What a small helical binder needs to hold L-threonylcarbamoyladenylate synthase

Target, L-threonylcarbamoyladenylate synthase from a Parcubacteria group bacterium: MIRRALSRERVKEAVEVLRLGGIVVFPTETSYGLAVDATNARAVAKVAKLKGRPTEKTFPLIVSSTAMAERYGHLRCLGRRLAKRYWPGALSLVVEARKNSGLARGIIAKDGTIAVRVSSDSTARALSRGLGRPIVSTSANKAGEPSLHDVSHLDFKVDFVLDVGRLPLRRPSTIVRIVEGDMTVLRQGGLRLPKEG
Starting binder, 80 residues: MAEDEFGDWSPADRREFRRDARRAMRRLFRTYRRMRREGASPEDLREQRQLMFMLLIMAEPDPELGREFKARYDRVIREQ

Predicted complex (target, then binder):
């Protein structure tokens, strides 16, 4: 099935919904996600309740650019190198959050870190760009259930849906943690690594 | 040196990168050796090698790190 194009006006409508604290279903390179403004505490709490997330788990972020990522987290030089090479792409960086970032509770983990990526999906980036802030990007499925690839199976009441048709099955993003020079691979996923030379 | 990918970085930034990269390569190498000893699958071992290779490529514009990481990576390849 061919991915359906979204009008620029549909994307602008979605951005306005985000600006008002609404929940938007949107395509990513891995599956459909739920987006809210990551600086809006009420919106973040709403998504947490919707997903049935009871715990210390925090929501990852999509940002429009590496520059935006730097405004919210300390990528460090190693992280900047990874970002330059692999963003936009299926790489999430877990980095120390900047102090006074304005990010809502539920985004910053107990150890002071955030998870962030510049998604290869242009709609995902456009939402963050139009908002001017990070968006939450969490899977559009209840905790413990399979990821959503066709919005006809959406089991949440949300404020707006950016339906592009059925998304292909893809591995989730690769997650790399970078804190004070400690680099750890937390999940090997869909990041395409260079072939051995 | 004028064309390396680090041209915009301060000396402090370069020192930070070198420190971080060395620590990362050391941990990836130890992990690879442990995985091999514990009988990890060929696919898992290949993925770990690819992570080391990724870090090598990121370090290549720094000639000292590039040589250091290349030597370590080549050792891993020879031990397959």
């Amino acid at each position: 099935m061919i991915r359906r194009a979204l009008s620029r006006e549909r994307v602008k409508e979605a951005v306005e919904v985000l600006r008002l604290g609404g929940i938007v279903v949107f395509p990513t390179e891995t599956s459909y996600g739920l987006a809210v403004d990551a600086t809006n505490a009420r919106a973040v709490a709403k998504v947490a309740k919707l997903k049935g997330r009871p715990t210390e788990k925090t929501f990852p972020l999509i940002v429009s650019s590496t520059a935006m990522a730097e405004r919210y987290g300390h990528l460090r030089c190693l992280g900047r190198r990874l970002a330059k090479r692999y963003w936009p792409g299926a790489l999430s960086l877990v980095v120390e959050a900047r102090k006074n970032s304005g990010l809502a509770r539920g985004i910053i983990a107990k150890d002071g870190t955030i998870a962030v990526r510049v998604s290869s999906d242009s709609t995902a980036r456009a939402l963050s760009r139009g908002l001017g802030r990070p968006i939450v990007s969490t899977s559009a499925n209840k905790a413990g259930e399979p990821s959503l690839h066709d919005v006809s199976h959406l089991d949440f009441k949300v404020d707006f849906v950016l339906d592009v048709g059925r998304l292909p099955l893809r591995r989730p993003s690769t997650i790399v943690r970078i804190v004070e020079g400690d680099m750890t691979v937390l999940r090997q996923g869909g990041l395409r690594l260079p072939k051995e030379g | 040196m004028a064309e390396d990918e680090f041209g915009d970085w301060s000396p402090a930034d370069r020192r930070e990168f070198r420190r971080d990269a060395r620590r990362a390569m050391r941990r990836l190498f130890r992990t690879y050796r442990r995985m091999r000893r514990e009988g990890a699958s060929p696919e898992d071992l290949r993925e770990q090698r690819q992570l080391m290779f990724m870090l090598l490529i990121m370090a290549e514009p720094d000639p000292e790190l590039g040589r250091e990481f290349k030597a370590r990576y080549d050792r891993v390849i020879r031990e397959q």

The target belongs to an enzyme family that helps make a modified base found in many transfer RNAs. The patch in play here has three parts. One is a target helix running from Cys77 to Tyr86, with Arg76 just before it. Another is a set of strands that includes Thr174, Val176 and Val185, with Gly181 and Asp182 nearby. The last is the tail from Gln188 to Gly197. The patch mixes grease (Leu78, Leu82, Leu193, Pro194) with charge, both positive (Arg76, Arg81, Lys84, Arg85, Lys195) and negative (Asp182, Glu196).

In the starting model, the binder's first helix lies along Arg76, Cys77, Leu78 and Arg81 and reaches Asp182. Its second helix covers Leu82, Val185 and the tail, while its opening loop leans on Arg81. Everything here, complexes and outcomes alike, is computed; nothing has been measured. Each variant is built from the reference, meaning the best design so far, and its edits are carried forward only if it is predicted to bind better.

Q: Would you keep the W9Y and D20L variant or drop it?
A: Drop it; predicted binding suffers badly, and the reference stays. Trp9, in the binder's opening loop, rests on target Cys77 and Arg81. Asp20, on the first helix, forms a salt bridge with target Arg76, touches Leu78 and Gly181, and hydrogen-bonds to Gly181's backbone. With both edits the model finds no dependable placement for the binder. Leucine cannot carry the charge that pairs with Arg76, which is a likely factor, but the smaller Tyr9 may share the blame.

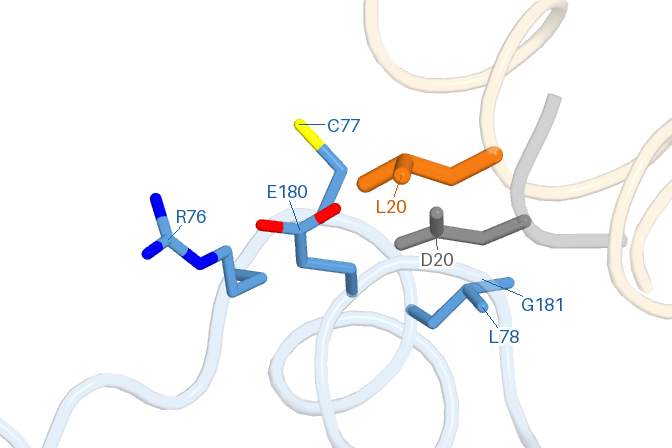
Close-up of D20L with target residues Arg76, Cys77, Leu78, Glu180 and Gly181; the old side chain is gray, the new one orange and the target blue. Only one of the repeated predictions is pictured each time, with dashes for its possible hydrogen bonds; only those that persist from model to model count as bonds in the text.

Q: Does the F53I variant outperform the reference at binding?
A: No, the two are predicted to perform alike, so the reference stays. Phe53 sits on the second helix against target Pro194, Lys195 and Glu196. Ile53 keeps Pro194 and Glu196 but lets go of Lys195, while the binder's Arg49 gains contact with Glu196. Isoleucine is smaller but still greasy, which probably suffices beside a proline.

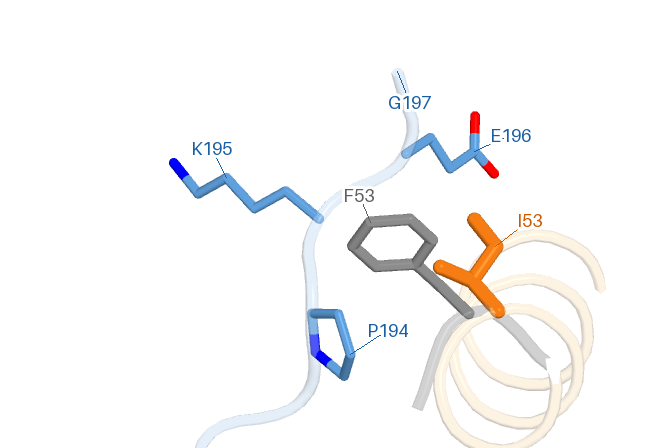
Close-up of F53I with target residues Pro194, Lys195, Glu196 and Gly197.

Q: Does F17H weaken binding?
A: Yes, by a wide margin in the prediction, and the reference stays. Phe17, on the first helix, lies across target Cys77, Leu78 and Arg81. With His17 the binder loses any trustworthy position on the target, so there are no new contacts to read. Histidine keeps a ring but is more polar, which plausibly suits this largely greasy spot less well.

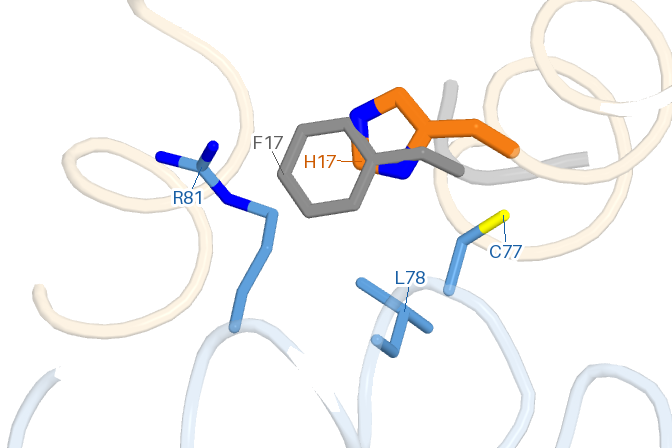
Close-up of F17H with target residues Cys77, Leu78 and Arg81.

Q: Answer with up, down, or flat: how does the F53Q and M54F variant affect binding?
A: Down, in a plain predicted loss; the reference stays. Both residues are on the second helix. Gln53 gives up Phe53's packing on target Pro194 and Lys195, and its side chain hydrogen-bonds to the backbone of Glu196 instead. Phe54 keeps Met54's contacts with Leu82, Tyr86 and Pro194 and adds Met183 and Leu193. Meanwhile the first helix loses touch with Leu78 and Met183. The bulkier Phe54 may be shifting the binder, but the pair cannot be separated.

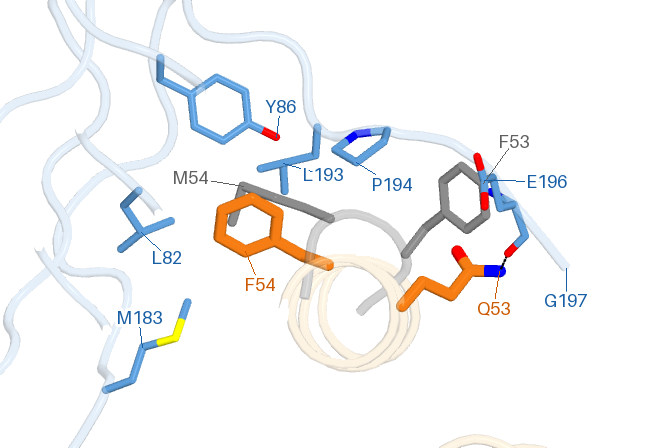
Close-up of F53Q and M54F with target residues Leu82, Tyr86, Met183, Leu193, Pro194, Glu196 and Gly197.

Q: Is the E16K and A24E variant a poorer binder of the target than the reference?
A: Yes, a much poorer binder by prediction, and the reference stays. Glu16, on the first helix, packs on target Arg76 and Cys77, and its side chain hydrogen-bonds to Cys77's backbone. Ala24, further along that helix, touches Met183. With both changed, the modelled complex falls apart. Lysine puts a positive charge beside the positive Arg76, a probable source of repulsion, though the larger, charged Glu24 could also contribute.

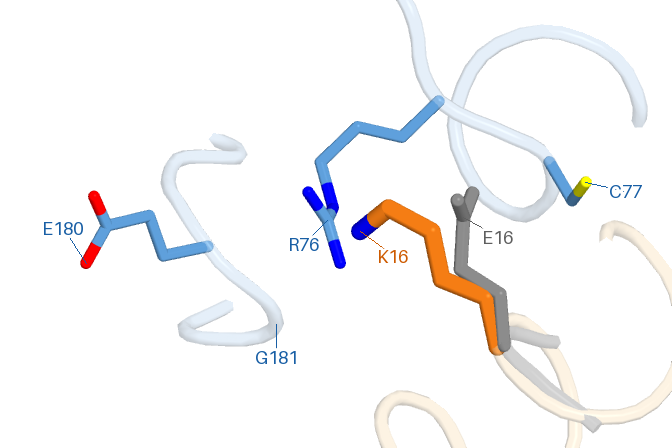
Close-up of E16K, laid onto the earlier design's pose, with target residues Arg76, Cys77, Glu180 and Gly181.

Q: Does D20N weaken or strengthen binding to the target?
A: It weakens it, severely according to the model, so the reference stays. Asp20 holds target Arg76 through a salt bridge and also contacts Leu78 and Gly181. Asparagine is almost the same size but has no charge, and the binder no longer settles reliably on the target. Because this edit stands alone, it suggests that the negative charge itself matters here.

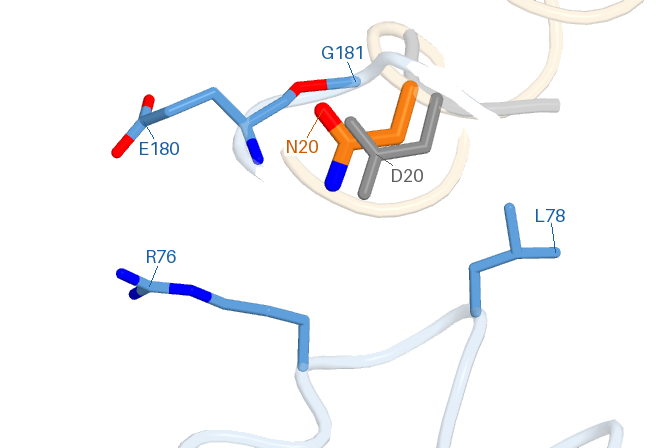
Close-up of D20N with target residues Arg76, Leu78, Glu180 and Gly181.

Q: Would you keep the F17S variant or drop it?
A: Drop it; predicted binding collapses, and the reference stays. Phe17 covers target Cys77, Leu78 and Arg81 from the first helix. Serine is small and polar, and no reliable complex emerges with it. The likeliest reason is the loss of a large greasy surface that serine cannot replace.

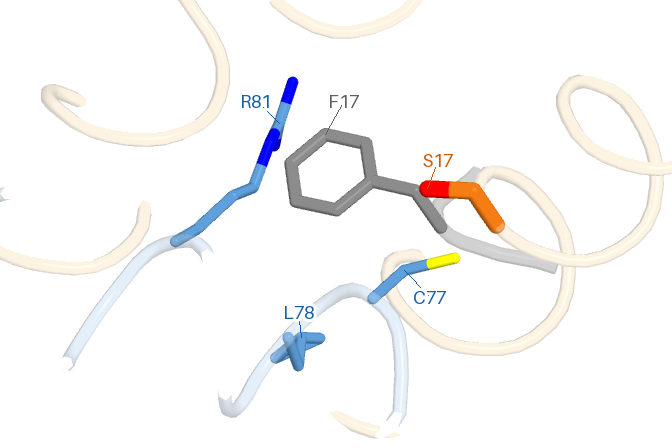
Close-up of F17S with target residues Cys77, Leu78 and Arg81.

Q: Does the D13Q variant outperform the reference at binding?
A: No, the prediction puts them level, and the reference stays. Asp13, near the start of the first helix, rests against target Cys77, and Gln13 does the same. The only other change is that the binder's Glu47 loses its contact with Gln188. Asp13 has no charged partner in the model, which may be why losing its charge costs little.

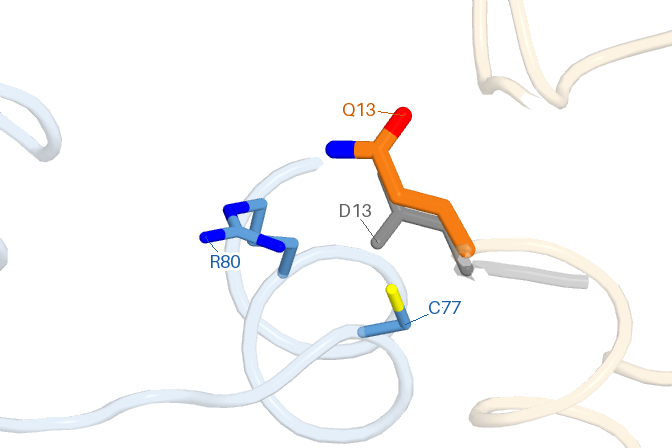
Close-up of D13Q with target residues Cys77 and Arg80.

Q: Does E16A weaken binding?
A: Yes, and the predicted drop is large; the reference stays. Glu16 packs on target Arg76 and Cys77 and hydrogen-bonds through its side chain to Cys77's backbone. Alanine is too short and nonpolar to do that, and the model no longer places the binder with any assurance. As a single edit, it points to the glutamate side chain as important.

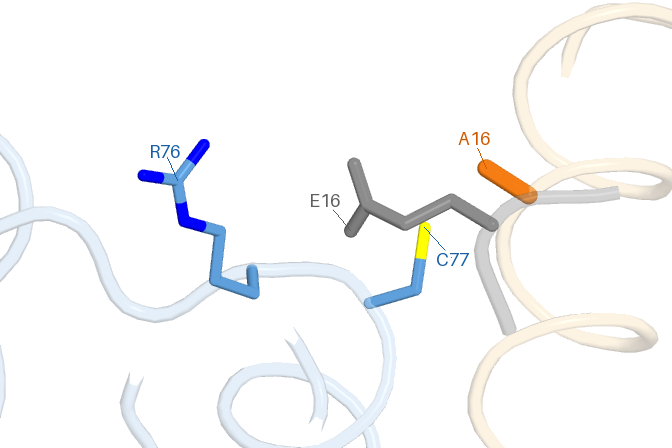
Close-up of E16A with target residues Arg76 and Cys77.

Q: Answer with up, down, or flat: how does the F53M and M58L variant affect binding?
A: Up, in a plain predicted gain, so both edits are carried forward. On the second helix, Met53 keeps only the Pro194 contact of Phe53. Leu58 keeps the backbone hydrogen bond to target Arg81 and the packing on Arg81 and Leu82, and adds Arg85. The binder's Arg49 also gains contact with Glu196. Both new side chains are greasy, in keeping with the surroundings, but nothing here shows which edit earns the gain.

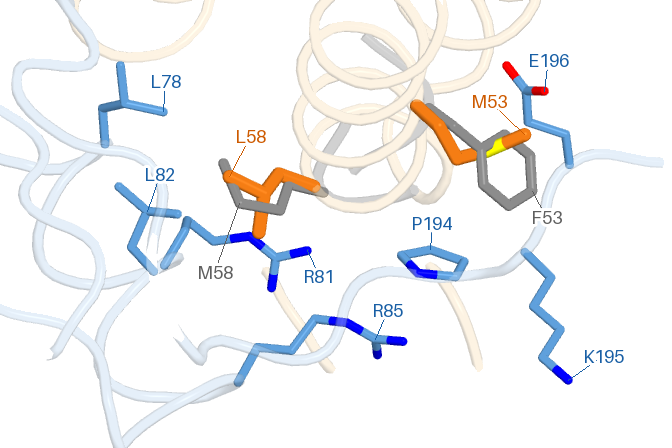
Close-up of F53M and M58L with target residues Leu78, Arg81, Leu82, Arg85, Pro194, Lys195 and Glu196.

Q: Is the F17N and E47K variant a poorer binder of the target than the reference?
A: Yes, a poorer binder by prediction, and the reference with Met53 and Leu58 stays. Asn17 holds on to target Cys77 but loses Leu78 and Arg81. Lys47, on the second helix, still touches Gln188 as Glu47 did. The small, polar asparagine probably covers the greasy surface less well, though the charge reversal at 47 cannot be ruled out.

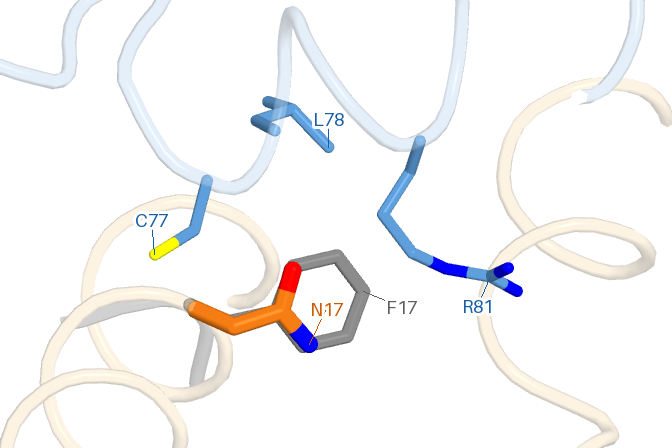
Close-up of F17N with target residues Cys77, Leu78 and Arg81.

Q: Does the D20G and L58F variant weaken or strengthen binding to the target?
A: It weakens it, with a large predicted loss, and the reference stays. Gly20 has no side chain to form Asp20's salt bridge with target Arg76. Phe58 replaces the leucine that packs on Arg81, Leu82 and Arg85. The model gives no dependable pose for the pair. Losing the charge at 20 is a reasonable suspect, but the part played by the bulkier Phe58 stays unknown.

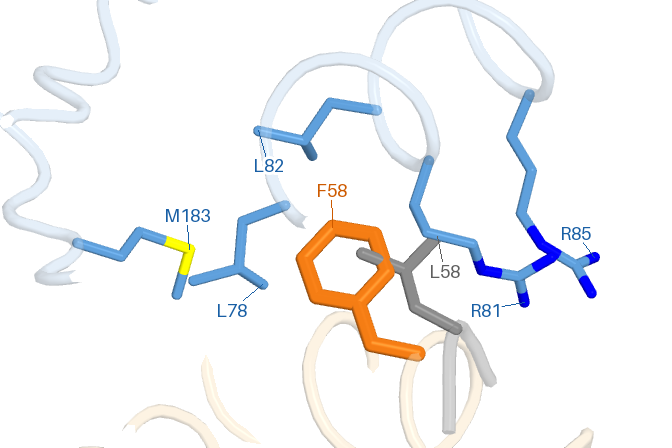
Close-up of L58F with target residues Leu78, Arg81, Leu82, Arg85 and Met183.

Q: Would you keep the L51W variant or drop it?
A: Keep it; binding is predicted to improve plainly, and Trp51 joins the reference. Leu51, on the second helix, touches target Val185 and Leu193. Trp51 keeps both, reaches Thr174, Val176 and Leu191 as well, and hydrogen-bonds to Gln188. Met53 regains Lys195, while Leu58 loses Arg85. The broad aromatic side chain seems to cover much more of this greasy surface, and since the edit is alone, the gain belongs to it.

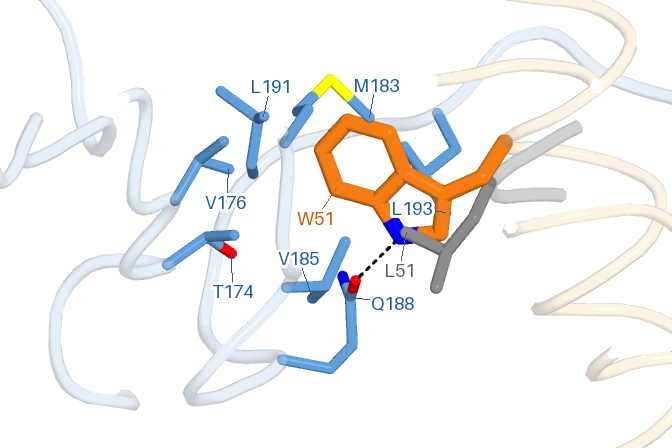
Close-up of L51W with target residues Thr174, Val176, Met183, Val185, Gln188, Leu191 and Leu193.

Q: Does the F6L and E47Q variant outperform the reference at binding?
A: No, they are predicted to perform alike, and the reference stays. Phe6, in the opening loop, leans on target Arg81; Leu6 has no lasting contact. Gln47 sits more firmly on Gln188 than Glu47, which only grazes Gln188 and Leu193. Arg81 still has Trp9, Phe17 and Leu58 against it, which may be why Phe6's contact is not missed.

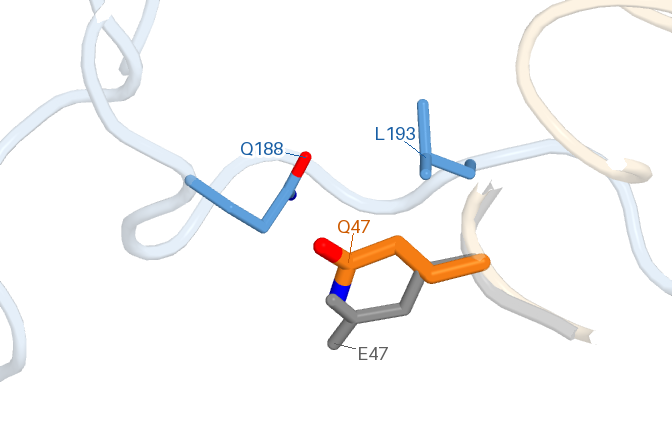
Close-up of E47Q with target residues Gln188 and Leu193.

Q: Does the R14Q and E47Q variant weaken binding?
A: No, predicted binding looks unaffected, and the reference stays. Position 14, on the first helix, has no stable target contact with either arginine or glutamine. Gln47 again packs on target Gln188 more closely than Glu47 does. That small gain at the edge seems to count for little.

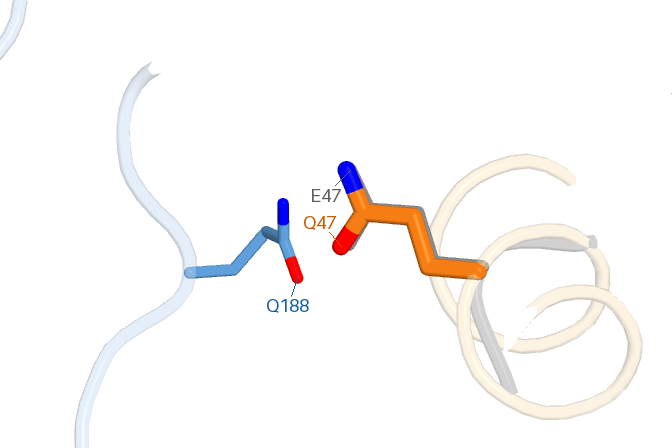
Close-up of E47Q with target residue Gln188.

Q: Answer with up, down, or flat: how does the F6M and I77V variant affect binding?
A: Flat, as far as the model can tell, and the reference stays. Met6 only grazes target Arg81, where Phe6 packs on it. Val77, on the third helix, loses the faint touch that Ile77 has with Glu196. Both contacts lie at the margins, so thinning them probably costs little.

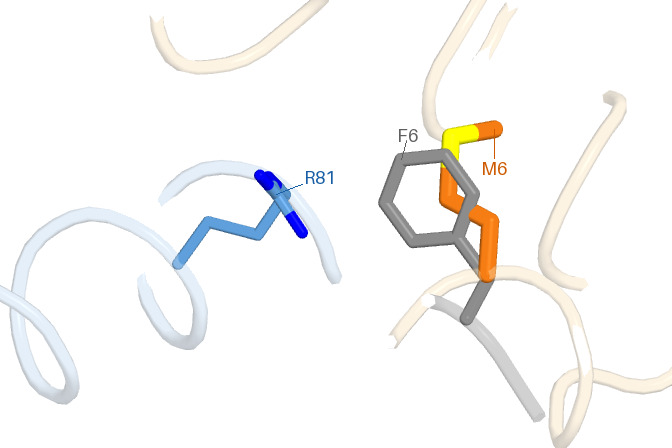
Close-up of F6M with target residue Arg81.

Q: Is the E5D and Q50R variant a poorer binder of the target than the reference?
A: No, an equivalent binder by prediction, and the reference stays. In the opening loop, Asp5 forms salt bridges with target Arg81 and Lys84, which Glu5 only brushes. On the second helix, Arg50 still packs on Leu193 but loses Gln50's side-chain hydrogen bond to Pro194's backbone, and Met53 loses Lys195. Gains and losses may cancel, but the pair does not prove it.

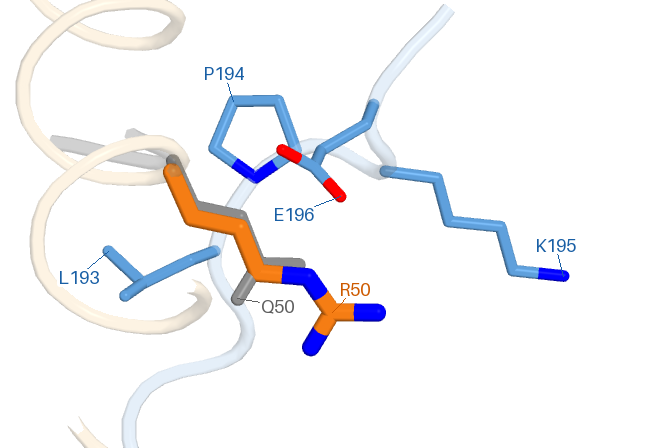
Close-up of Q50R with target residues Leu193, Pro194, Lys195 and Glu196.

Q: Does the E47D and L58P variant weaken or strengthen binding to the target?
A: It weakens it, heavily in the prediction, and the reference stays. Pro58 keeps the backbone hydrogen bond to target Arg81 and the packing there, but loses Leu82. Asp47 still grazes Gln188. Elsewhere, Glu16 loses Cys77 and Met53 loses Pro194, while Trp51 gains Met183. These mixed changes don't fully explain so large a drop. Proline fits poorly inside a helix, so a disturbed second helix is a fair suspicion.

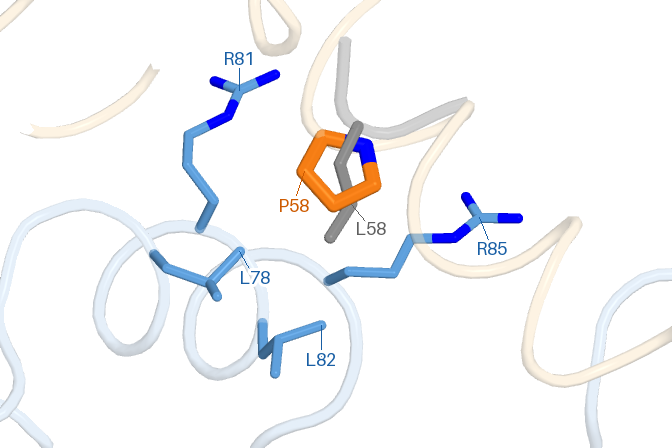
Close-up of L58P with target residues Leu78, Arg81, Leu82 and Arg85.

The best design overall is therefore the reference carrying L51W, F53M and M58L, predicted to bind far better than the starting binder: MAEDEFGDWSPADRREFRRDARRAMRRLFRTYRRMRREGASPEDLREQRQWMMMLLILAEPDPELGREFKARYDRVIREQ

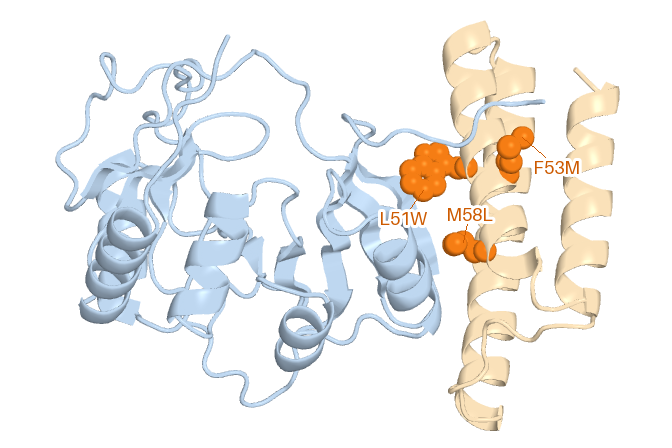
The whole final complex, with the target in pale blue, the binder in pale orange and the side chains that differ from the start as orange spheres.

What does this target want from a binder? The predictions favor a first helix that keeps three side chains. Position 20 needs a negative charge facing target Arg76, since even the closely matched asparagine fails alone. Position 16 needs glutamate's reach and polarity beside Arg76 and Cys77, since alanine fails alone, and lysine fails too, though alongside A24E. Position 17 needs a large greasy ring over Cys77, Leu78 and Arg81: histidine and serine each fail alone, and asparagine does worse in a pair.

On the second helix, the clearest lesson is at position 51, where a broad aromatic side chain reaches across Val176, Val185, Leu191 and Leu193 and also bonds to Gln188. Position 53, by Pro194, accepts greasy side chains of several shapes; glutamine there appears only in a losing pair. Position 58, over Arg81 and Leu82, looks suited to leucine or methionine, while phenylalanine and proline both appear in pairs that fail badly, so caution is sensible.

The edges are more forgiving. Changes at positions 6 and 13, and glutamine at 47, leave predicted binding about level, so they are weak places to look for gains. Trp9, Ala24 and Met54 were changed only in losing pairs, so their own importance remains open. Above all, the predictions favor leaving the charged and greasy anchors of the first helix alone and widening greasy coverage on the second.